# Redesigning a minibinder for the SAS-6 N-terminal domain

The target was a eukaryotic spindle assembly abnormal protein 6 (SAS-6) N-terminal domain-containing protein.

Target sequence: MQSIRVELSSEADLFFHYMHVIDEAGFLAIQEQQKLMVEFADYPNVLIRMLNNCIKEPHSHLAVFVMKQDVDARLDFIQNMEYKFVELMSCHFIRSPKEIVQHQIT

Starting binder: ESSLEDLYEEVKEYMEEKISDDDDIIEILVIRAKKTGDMLVLFLGEPDGGSPPPPPKSFAGITITIE

In silico complex, binder last:
């Protein structure tokens, strides 16, 4: 029953609006596909920690947003290691074209 | 700061090389994350178009909701 919604939006770029929505069944699929050692109950905290690491240690932790021709995008969390970049986790986002006009009311 | 800017360019080139032939990818944005007040703010760069470097972009907000 529980779902997690991650919304990415910009006040300066109104057509930049993406959402990542996932419930436990969806998370189990990405957990298996990506070989994550993360449980669904911990997923929101792991996301917050990865974003905070990008703030606190930007030379070691990076996030990259990849946008595709269609509505698909993904947010990749990457660690800068001594000799390579390591991809830690990837979150699939879908563009939200109708929500892009959120301030049309006044 | 130039060393962080060099890293962002390096990771963008890494991602471009890794996925150059497989997808319908139109933009790759390296996230510059910052926290302002109660919000997590992500500063977004322009896609690498080749010619002159793009101007700095504004930011995107990220919100995580448990329902």

All structures and binding effects here were computed, and none was measured.

## The third strand and the helix

The first mutant carried T65F in the binder's third strand, where T65 made a backbone hydrogen bond with target R5. The change was expected to leave the complex about as strong as before, so the starting design remained the incumbent. F65 kept the bond and lay against target R5 and E7, while binder I62 lost target V6. Backbone pairing probably mattered more here than the side chain.

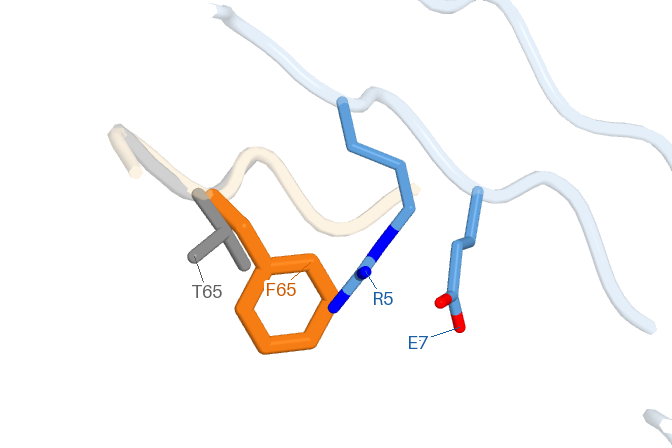
T65F beside target R5 and E7, with the old side chain gray, the new one orange and target residues blue. In every panel, a dashed line is a polar contact in that particular model; the text goes by what most predictions agree on, which may be fewer bonds.

Next came V11L+R32V. In the binder's helix, V11 rested on target L62, I78 and F85, while R32 in the first strand had no stable partner. Predicted binding deteriorated against the incumbent, and the mutant could not be placed with confidence. Leucine may have crowded the hydrophobic patch, but either change could have been responsible.

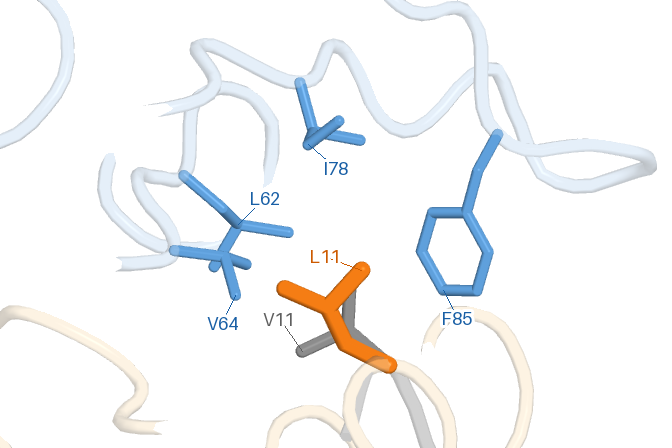
V11L with target L62, V64, I78 and F85.

E10R+I19F+S58E altered three loosely engaged residues. On the helix, E10 grazed target F85 and I19 grazed target V66 and R74; on the third strand, S58 brushed target S10 and A12. The call was that binding went up, and this mutant became the incumbent. R10 now packed against F85 and F19 against V66 and R74, while E58 had no steady contact. Binder L7 and M15 also reached target N80 and D76, respectively. Larger side chains plausibly filled gaps along the helix, though no change could be credited alone.

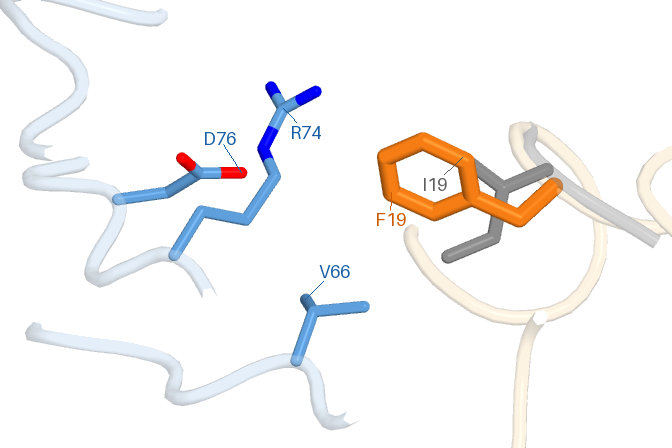
I19F with target V66, R74 and D76.

Y8K replaced a helix tyrosine that leaned on target L62. It was expected to lower affinity and was dropped. K8 found no lasting partner, and binder V11 and M15 both lost target I78. The ring had probably helped seat the helix in a way a flexible, charged lysine could not.

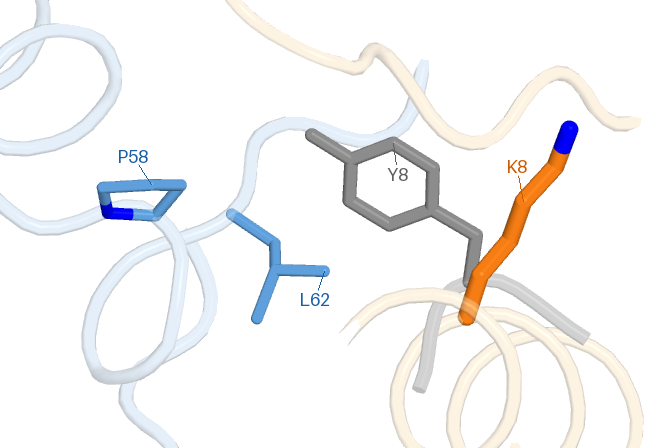
Y8K with target P58 and L62.

## The loop, first strand and helix face

D38L changed a binder loop residue with no regular target contact. According to the model, it likely had little effect on binding, and the incumbent stood. L38 did reach target S10 and F16, but this extra packing apparently added little.

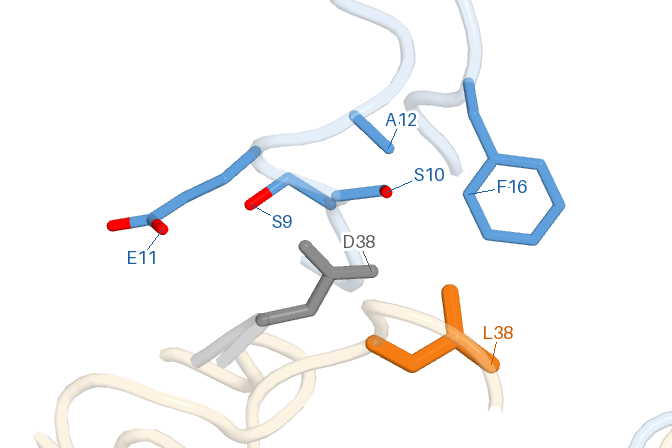
D38L near target S9, S10, E11, A12 and F16.

K18I+E27A+F43L followed. Helix residue K18 formed a salt bridge with target E87 while sitting near the like-charged target R74. E27, in the first strand, packed against target M67 and paired with its backbone; F43, in the second, had no steady contact. Set against the incumbent, the mutant's predicted binding was far inferior, and no reliable pose emerged. Losing the salt bridge, the M67 packing or support within the binder's fold could each have contributed.

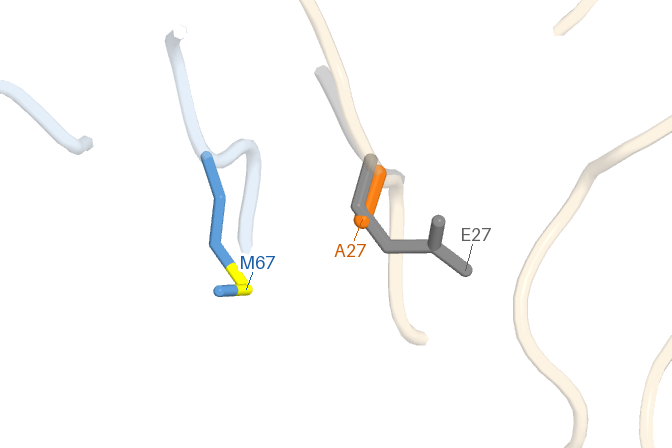
E27A with target M67.

In S3Y+V11Y+L29W, binder S3 had hydrogen-bonded to target H59, V11 had touched target I78 and F85, and first-strand L29 had paired with the backbone of target F65 and rested on target M67. The trio was expected to weaken the complex greatly, and its placement was uncertain. Three large rings may have been too bulky. Both mutants that enlarged V11 had fared poorly, though neither isolated that change.

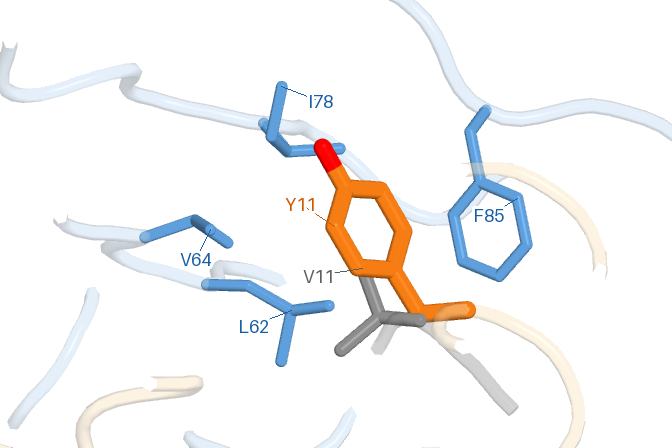
V11Y with target L62, V64, I78 and F85.

L4N+A33V changed L4, near the start of the helix against target P58 and H59, and A33, in the first strand against target C54 and I55. Modelled binding held steady, so neither change was kept. N4 traded packing for a hydrogen bond to H59, and V33 added target L51. Elsewhere the binder's strands gained packing while V11 and M15 lost target I78, so gains and losses may have cancelled.

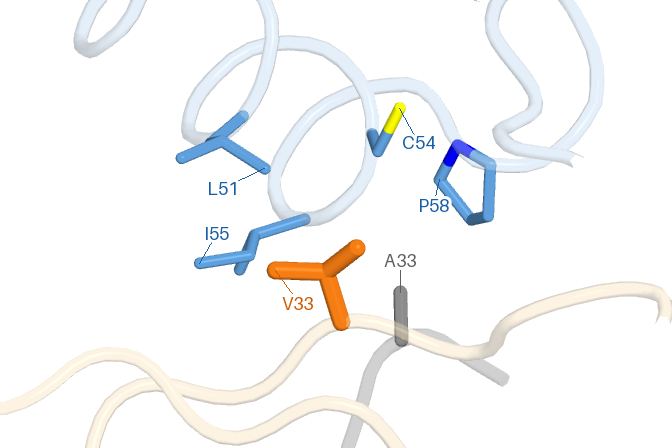
A33V with target L51, C54, I55 and P58.

## The strands and their approaches

I25V+G61I changed I25, a loop residue lying on target V66 and K68, and G61, a third-strand residue with no steady contact in the incumbent. The prediction was that binding rose, and this mutant took over as incumbent. V25 kept both partners, I61 made a backbone hydrogen bond with target S9, and binder I62 regained target V6. Branched isoleucine favors a strand far more than glycine does and may have steadied the pairing, although I25V could have shared in the gain.

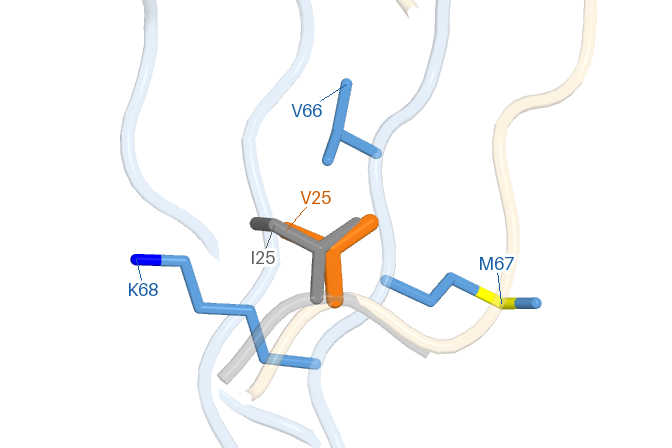
I25V with target V66, M67 and K68.

F59T lay in the same strand, where F59 hydrogen-bonded through its backbone to target S10. It was expected to raise affinity and was carried forward into a new incumbent. T59 kept that bond, and neighboring E58 gained one to S10, despite approaching the like-charged target D13. Binder L44 shifted from target F16 to F65. The ring had made no steady packing contact with the target, and a smaller, strand-favoring threonine perhaps let this segment settle.

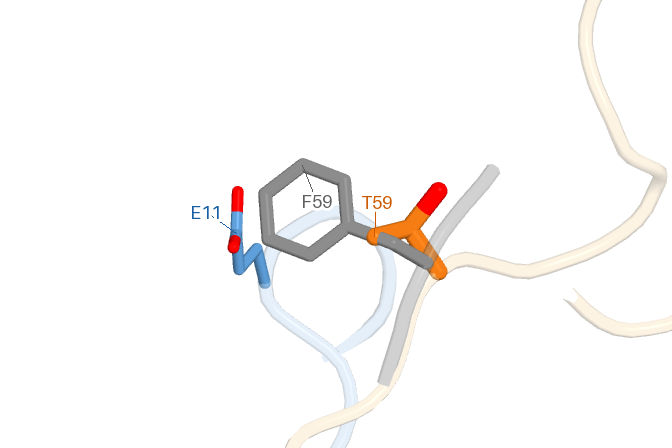
F59T near target E11.

M15Y+V30L+E67N spanned the interface. Helix residue M15 packed on target V64, D76 and I78, and first-strand V30 skimmed target A63. The terminal E67 paired with the backbone of target S3 and formed a salt bridge with target R5. By the model's account, the changes likely diminished binding sharply. Y15 added target V66 and a hydrogen bond to D76, and L30 still only skimmed A63. N67 kept the backbone bond but lost R5, while binder I28 left V66 and E58 lost its bond to target S10. The missing salt bridge or a crowding tyrosine may have outweighed the additions.

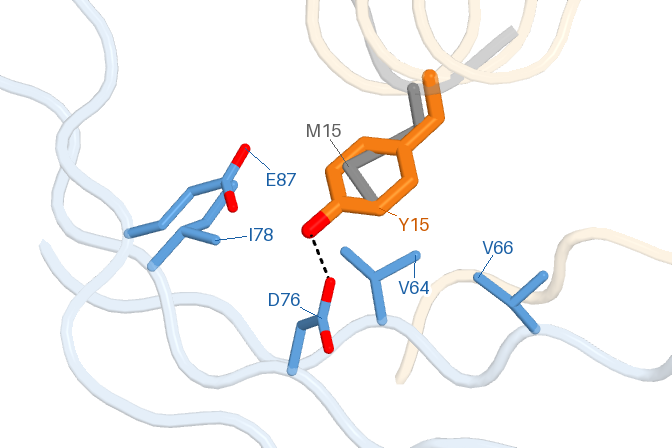
M15Y with target V64, V66, D76, I78 and E87.

## The hydrophobic core of the interface and its rim

Y14M+V30I+I31K altered Y14, which lay on target F85, and V30, which just reached target A63. It also replaced first-strand I31, which paired with the A63 backbone and packed on target A63, V64 and F65. Compared with the incumbent, computed binding was much poorer, with no trustworthy pose. Putting a charge among hydrophobic residues at position 31 was a plausible cause, though the ring at 14 was lost too.

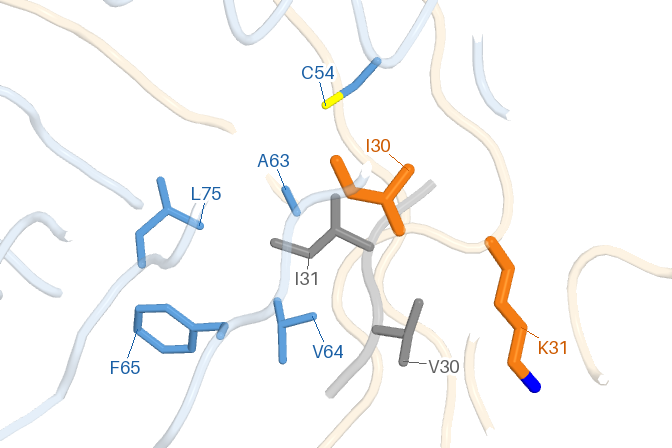
I31K and V30I, laid onto the earlier design's pose, with target C54, A63, V64, F65 and L75.

M15Q+D24S replaced the methionine on target V64, D76 and I78, along with loop residue D24, which touched target K68 and bonded to the backbone of target Q69. The pair was expected to weaken the complex severely, and the model could not settle on a pose. Glutamine may have been too polar for the patch, or serine may have loosened the loop. Neither replacement of M15 had been tested alone.

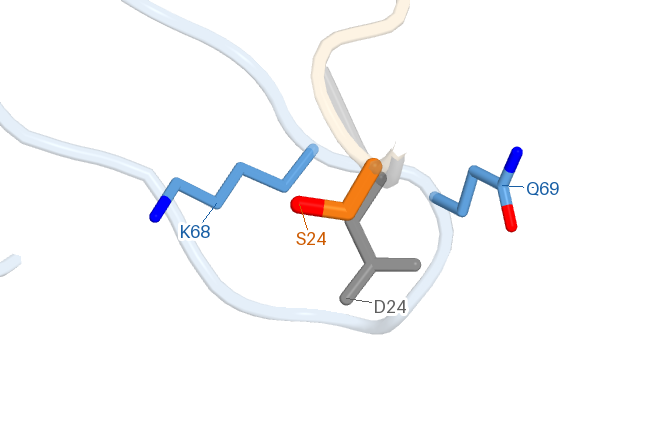
D24S with target K68 and Q69.

I62R+T63Y changed adjacent third-strand residues: I62 nestled among target V6, L8 and L51, and T63 paired with the backbone of target E7. Predicted binding fell far below the incumbent's. Y63 kept the bond and packed against E7, but R62 only brushed V6 and E7. Arginine was probably unable to fill the hydrophobic site, although the tyrosine's share was unknown.

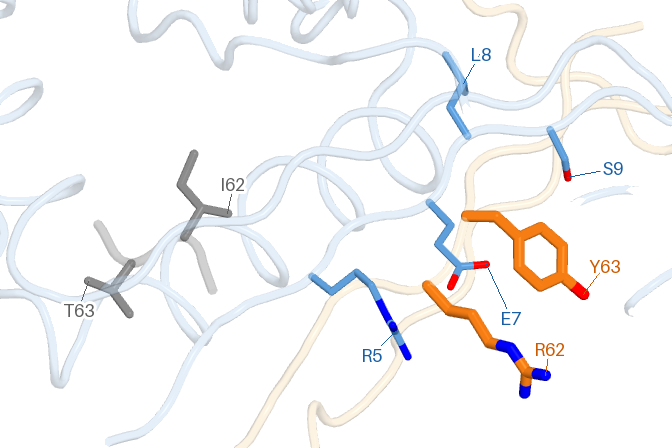
I62R and T63Y, with the old binder laid onto the new pose, beside target R5, E7, L8 and S9.

R32V was then tried alone, at a first-strand position without a steady target partner. The computed call was that binding went steeply down. V32 had no partner either, while binder L44 lost target F65 and E58 lost target F16. Contacts at position 32 did not explain the result; arginine may have supported the binder's own fold. This also meant that V11L need not have caused the earlier V11L+R32V loss.

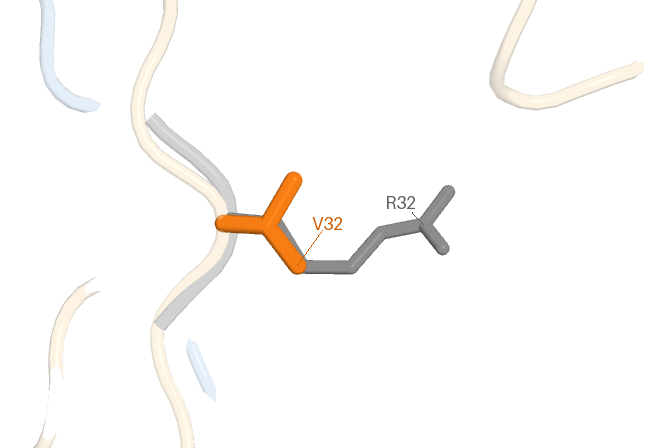
R32V, with no target residue close enough to be drawn.

K34L+K35R replaced two first-strand lysines that each grazed target I55. The changes were expected to lower affinity, and the incumbent stayed. L34 still hardly touched I55, while R35 gained a hydrogen bond to target N52. Binder E58 lost its bond to target S10, and L44 moved from target F65 back to F16. These shifts may have cost more than the new bond supplied.

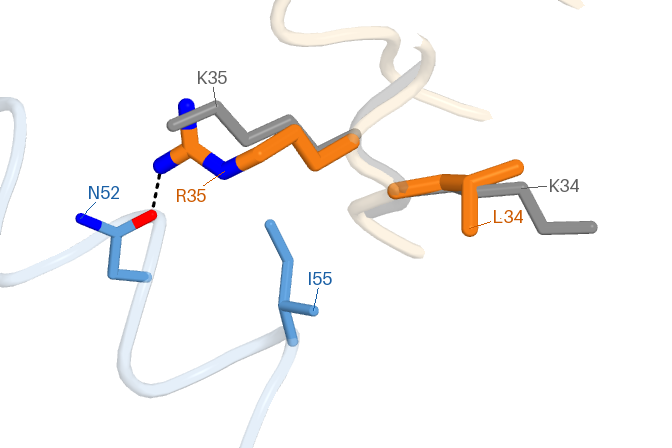
K35R and K34L with target N52 and I55.

## What the target favored

The best design carried E10R+I19F+I25V+S58E+F59T+G61I. It was predicted to bind far better than the start, with a confidently modelled interface.

Final binder: ESSLEDLYERVKEYMEEKFSDDDDVIEILVIRAKKTGDMLVLFLGEPDGGSPPPPPKETAIITITIE

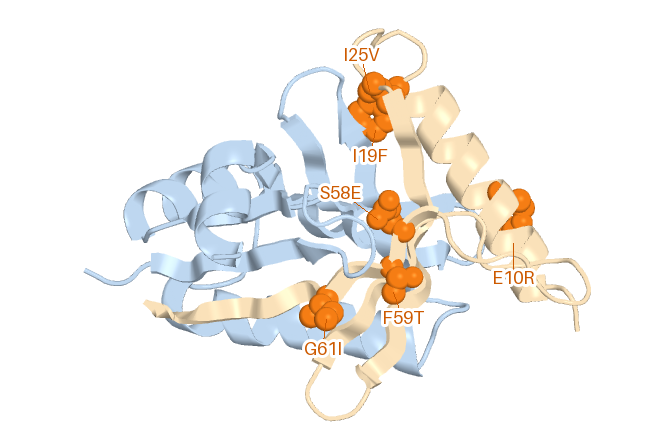
The whole final complex, with the target pale blue, the binder pale orange and side chains that differ from the start as orange spheres.

The predictions favored backbone pairing along two target segments: binder residues 59–67 with target S3–S10, and binder residues 24–31 with target A63–Q69. Strand-forming side chains suited these stretches, including T59 and, alongside V25, I61. The best design kept hydrophobic I31 against target A63–F65 and I62 among target V6, L8 and L51.

On the helix, the predictions favored Y8 against target L62, and the best design kept compact V11 and flexible M15 by target I78. It also had R10 and Y14 on target F85, and F19 on target V66 and R74. Salt bridges joined binder K18, D22 and E67 to target E87, K68 and R5, respectively.

The predictions argued against lysine at binder position 8 and valine in place of R32. Less directly, since the changes came in groups, they discouraged charges at 31 or 62, extra bulk at 11, replacing M15, and removing the K18 or E67 salt bridges. Added packing at 38 or 65 brought no predicted benefit.